Target, phosphopantetheine adenylyltransferase from Herpetosiphon aurantiacus: MTIAVYPASFDPITNGHLDVAARASRLFDELVLAVAHRPYKKLLFTTEQRIAMIRESVAHLPNVRVDAFSSLVVEYALEIGATVLVRGLRAATDFEHEFQMAHINHHLAPTLDTVCLMADQRFTLLSSSAVREIAAYGGDVSSFVPAHIALALKQAYQTHEESRA

Starting design, a 79-residue minibinder: MKSVEFVTDDGRRVRVYLLDDSVVVVLFSNKSSHSLKFRLDDDVPIVVFMHADDKLLAVRIRRDPDDGKISVRLIRVFR

The site centered on a target strand running from D113 to M118, whose C116 and T114 paired backbone to backbone with binder V47 and F49. On one side lay a target helix bearing F95, F99, A102, H103 and H106. On the other, target L27 and F28 offered a greasy patch between the charged R26 and D29. All structures and binding outcomes described here were computed, and none was measured.

The first design, F49R, gave a large predicted loss of binding. F49, on the binder's pairing strand, had nestled among target F95, E98, F99, A102, T114 and C116. With arginine, the binder could not be placed reliably on the target. Burying a charge in this mostly nonpolar pocket was probably too costly, even with target E98 nearby. The starting sequence remained the working design.

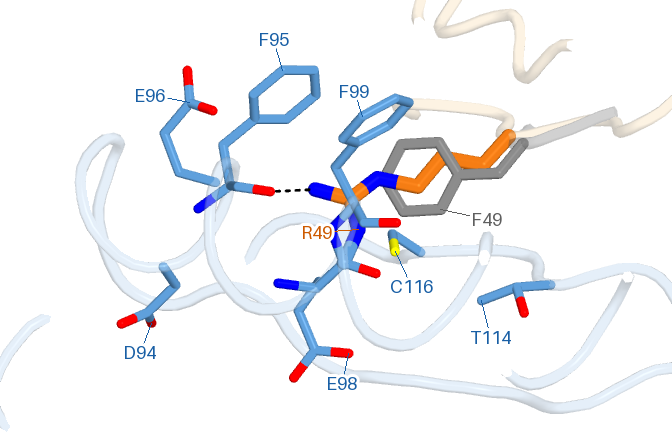
F49R near target F95, E98, F99, T114 and C116, with the old side chain gray, the new one orange and target residues blue. The close-ups each come from a single predicted structure, whose polar contacts are dashed; some don't hold up in repeat predictions, and the text doesn't count them.

L36M+F49L was predicted to impair binding and was set aside. On a neighboring binder strand, M36 rested against target V84, D113 and V115, which leucine had only grazed. L49 kept the backbone hydrogen bond but no longer reached target F95, E98 or C116. An underfilled pocket could explain the loss, although neither change was tried alone.

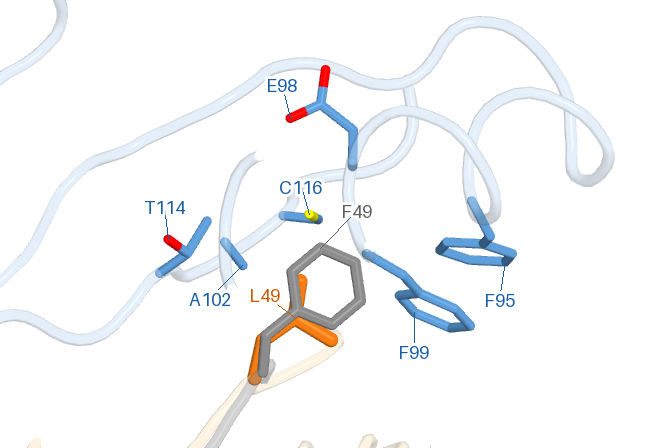
F49L with target F95, E98, F99, A102, T114 and C116.

Computed binding went down with R39W+R76Y, which was also dropped. Tryptophan preserved the strand's backbone pairing with target L27, but traded the salt bridge to target D29 for a hydrogen bond and gave up those to the backbone of target R26 and F28. Across the interface, R76 had lain against target F95 and F99 and formed a salt bridge with E96, whereas tyrosine made no lasting contact. Arginine's long aliphatic stem and charged tip seemed well suited to such mixed surfaces.

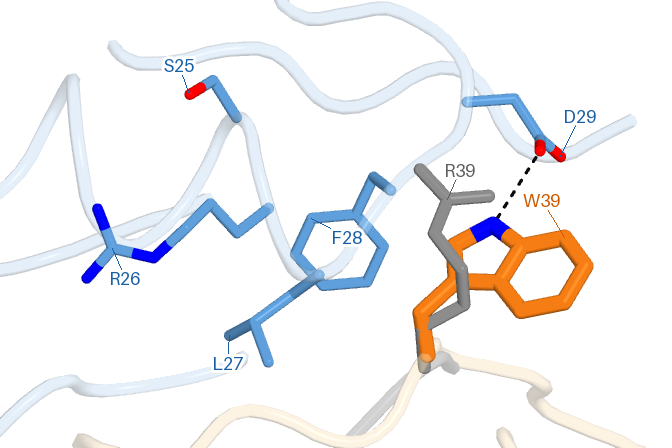
R39W beside target R26, L27, F28 and D29.

R39I+R76T was predicted to diminish binding sharply, and it yielded no credible complex. These short, branched side chains could replace neither the reach nor the charge of the arginines, though the cost could not be divided between them. Both arginines stayed.

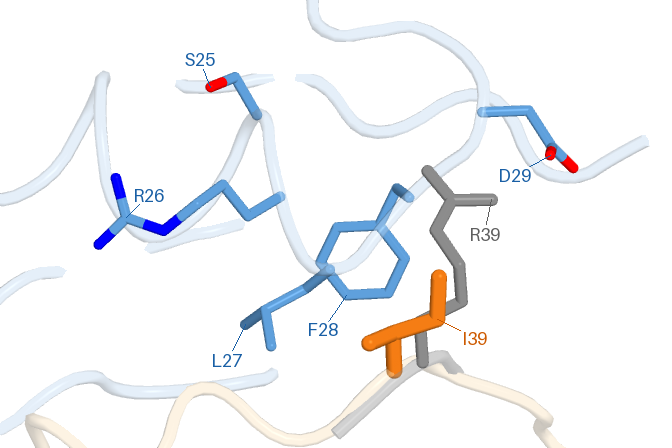
R39I beside target R26, L27, F28 and D29.

D41R+I75L brought a predicted gain and became the working design. In a binder loop, D41 had formed a salt bridge with target R26, which the new arginine scarcely brushed. At strand position 75, leucine lay against target F95 as isoleucine had. Binder R39 also lost its hydrogen bond to the backbone of target R26. The contacts did not explain the gain, but they suggested that the salt bridge from position 41 was dispensable.

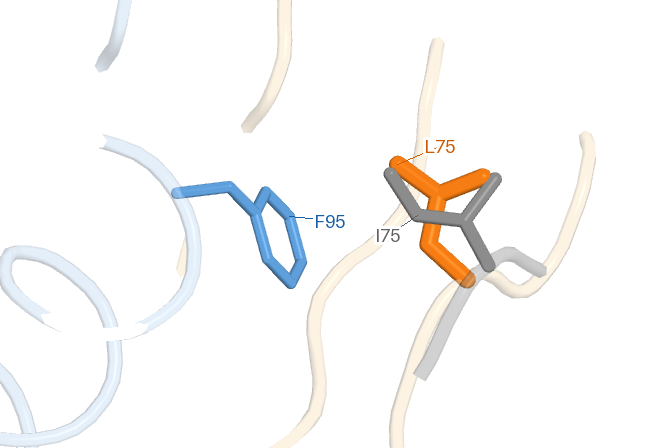
I75L next to target F95.

With F49M, computed binding went up, and the change was kept. Methionine touched the same target residues as phenylalanine, including the F95, E98 and C116 that leucine had missed, and retained the backbone bond to target T114. The pocket apparently needed an uncharged side chain with enough reach, and a flexible one may have settled into it more easily than a rigid ring.

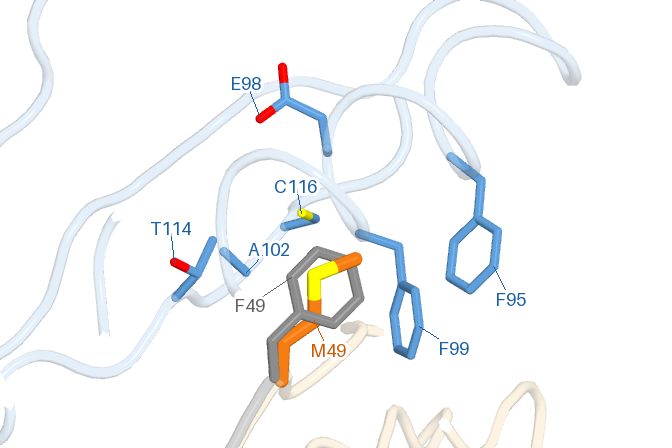
F49M among target F95, E98, F99, A102, T114 and C116.

I46V was predicted to improve binding and was carried forward. In the working design, I46 on the pairing strand had contacted target V115 and L117. Valine instead met target L27 and L117, while its binder neighbor V47 now pressed against target C116. Removing one carbon may have let the strands sit more snugly while preserving a branched, hydrophobic side chain that favors strand geometry.

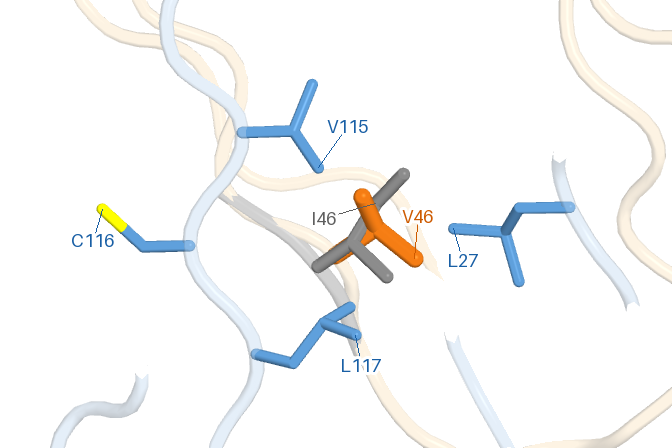
I46V with target L27, V115, C116 and L117.

H34R left computed binding essentially unchanged. At this strand position, histidine had touched target D113 and hydrogen-bonded to it, and arginine formed a salt bridge instead. The two interactions seemed to be worth about the same, perhaps because water weakens charge pairs at the rim of an interface. The working design kept H34.

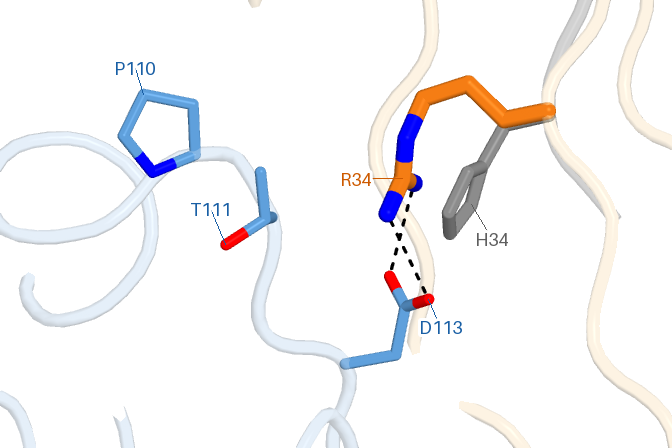
H34R near target P110, T111 and D113.

H34R+V44S+H51S+F78V was predicted to boost binding, and all four changes entered the working design. R34 again paired with target D113. In the loop, S44 largely withdrew from target R23, against which valine had rested. On the pairing strand, S51 kept histidine's hydrogen bond to target H106, although binder D54 lost its own bond to that residue. V78 covered target F99 and H103 as phenylalanine had. Since H34R alone had been neutral, the smaller side chains probably contributed, perhaps by easing crowding against the helix, but none could be singled out.

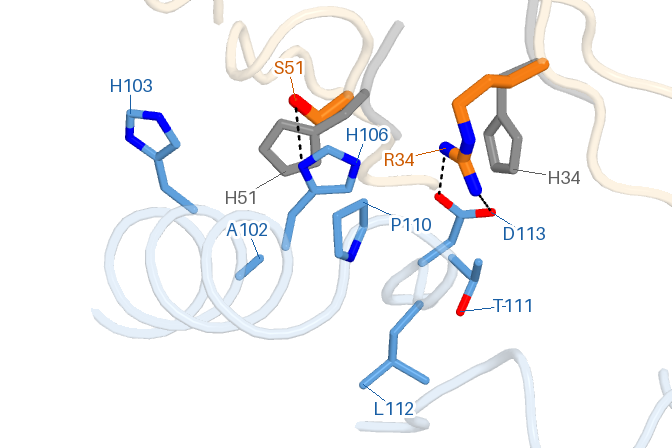
H51S and H34R with target H103, H106 and D113.

P45E produced a predicted loss and was not kept. Glutamate touched target M118 just as proline had, but binder V46 parted from target L27, and V47 lost its packing against target C116. Proline restricts the backbone, so it may have held this loop in a shape that positioned the adjoining strand.

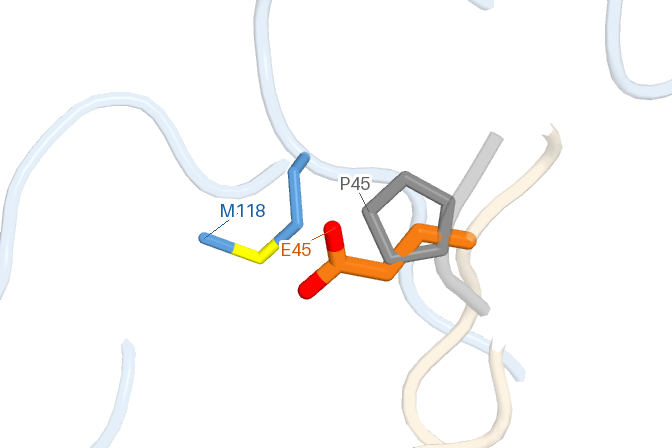
P45E against target M118.

Computed binding fell steeply with F38N, which was discarded. The ring of F38, on a binder strand, had covered target L27 and F28, and without it no dependable binding arrangement emerged. Asparagine is smaller and polar, and presumably could not bury this hydrophobic patch.

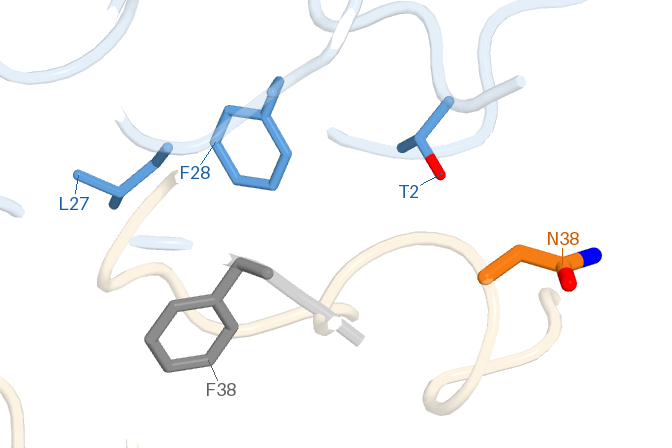
F38N, laid onto the earlier design's pose, with target T2, L27 and F28.

D42E+A58L led to a large predicted loss, leaving the working design as it was. D42, in a loop, had formed a salt bridge with target R26, but glutamate found no steady partner despite its identical charge. Strand residue A58 had fitted against target F95 and F99, whereas leucine met only F99. Binder P45, V47 and L75 also lost packing against the target. Such widespread loosening suggested that leucine's bulk had wedged the surfaces apart, although the lost salt bridge may have shared the blame.

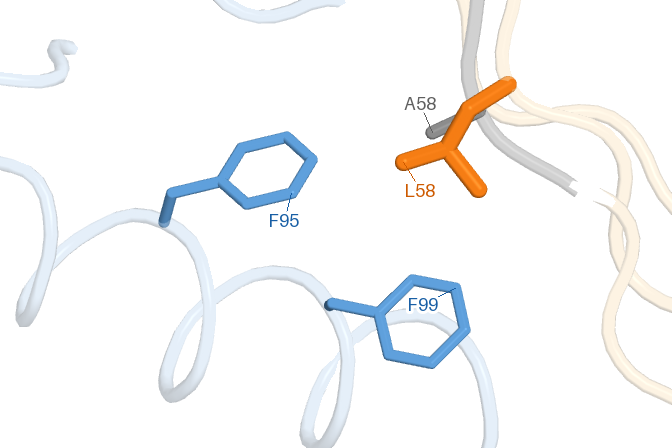
A58L facing target F95 and F99.

V7R+R39K+P45E+A52H was predicted to diminish binding and was not adopted. Binder position 7 stayed clear of the interface, and H52 lost alanine's marginal contact with target H106. Lysine kept the charge at 39 but neither the salt bridge to target D29 nor the hydrogen bond to the backbone of target F28. E45 still touched target M118, while binder V46 and V47 shifted partners and D42 let go of target R26. Because P45E had already caused a loss alone, the cost of the lysine remained uncertain.

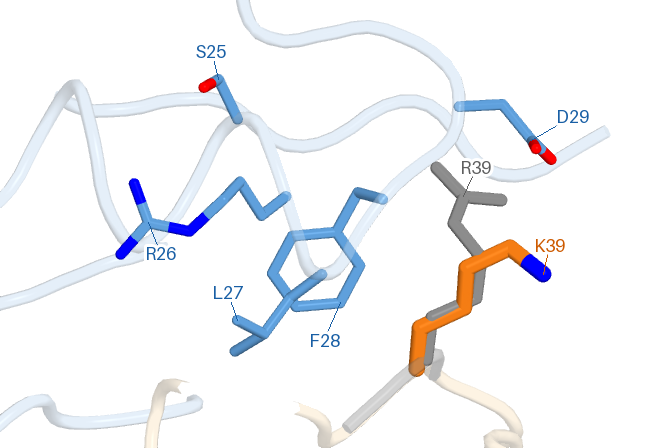
R39K beside target R26, L27, F28 and D29.

L36I+V46S+L75D+V78I was predicted to impair binding severely, with no trustworthy complex to inspect, and was rejected. The changes at binder 36, on the fringe of the site, and 78, against target F99 and H103, were conservative. The likelier causes were serine where V46 had met target L27 and L117, and a negative charge where L75 had met target F95, since both put polar groups against greasy surfaces.

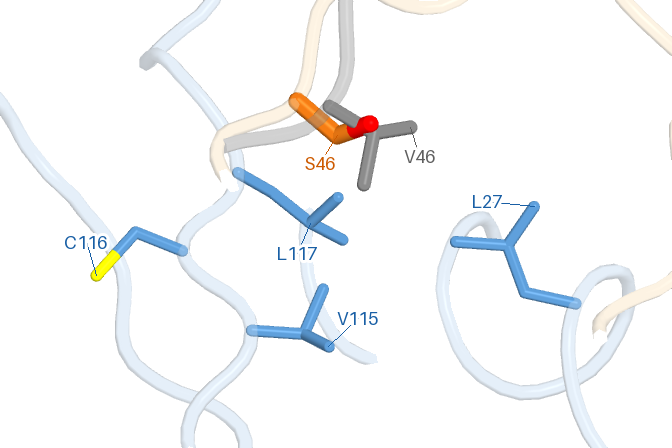
V46S with target L27, V115, C116 and L117.

R34F caused a large predicted loss, so arginine was retained. The salt bridge to target D113 vanished, phenylalanine made no stable contact in its place, and binder R39 lost its hydrogen bond to the backbone of target F28. Histidine and arginine had served about equally here, which suggested that D113 needed a hydrogen-bond donor more than a full positive charge.

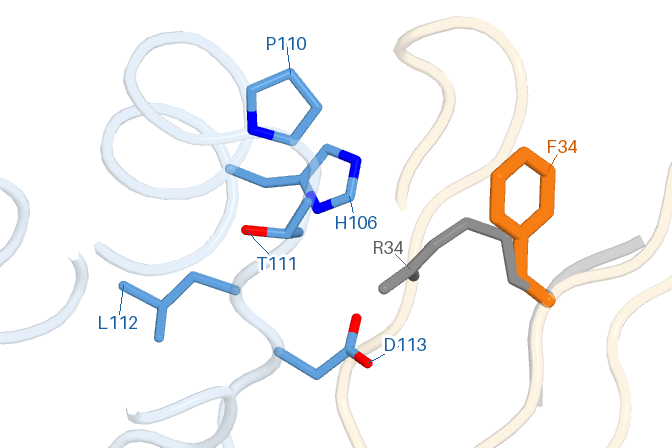
R34F near target H106, P110, T111, L112 and D113.

The best design overall combined H34R+D41R+V44S+I46V+F49M+H51S+I75L+F78V. It showed a large predicted gain over the start, and its interface was modelled with confidence.

Final design: MKSVEFVTDDGRRVRVYLLDDSVVVVLFSNKSSRSLKFRLRDDSPVVVMMSADDKLLAVRIRRDPDDGKISVRLLRVVR

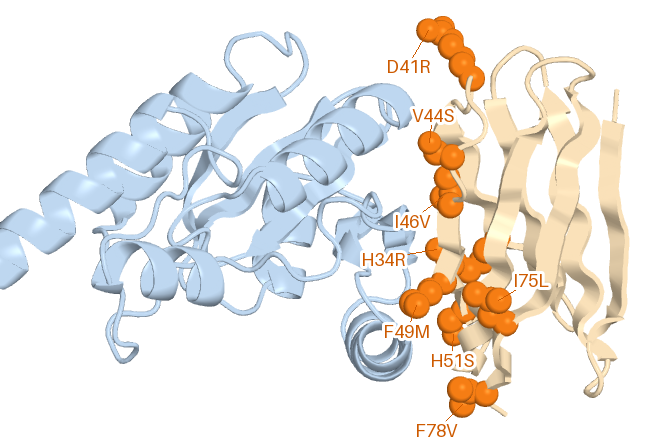
The final complex, with the target pale blue, the binder pale orange and side chains that differ from the start as orange spheres.

For this target, the predictions favored a binder that paired its backbone with target T114, C116 and L27 and flanked those bonds with well-fitted hydrophobic side chains. Binder position 49 called for a long, uncharged residue, with methionine the best tried. F38 covered target L27 and F28, valine suited position 46, and proline at 45 appeared to brace the approach to the strand. Against the target helix, the favored designs carried nonpolar L56, A58, L75 and V78, with S51 bonding to target H106, though these were not tested individually.

Around this core, the predictions favored a hydrogen-bond donor at binder 34 for target D113. The best designs also kept arginines at 39 and 76 for target D29 and E96, and aspartate at 42 for target R26. The clearest things to avoid were arginine at 49, a small polar residue at 38, glutamate at 45 and phenylalanine at 34. Combined changes also cautioned against bulk at 58, polar groups at 46 and 75, and replacing both arginines at 39 and 76.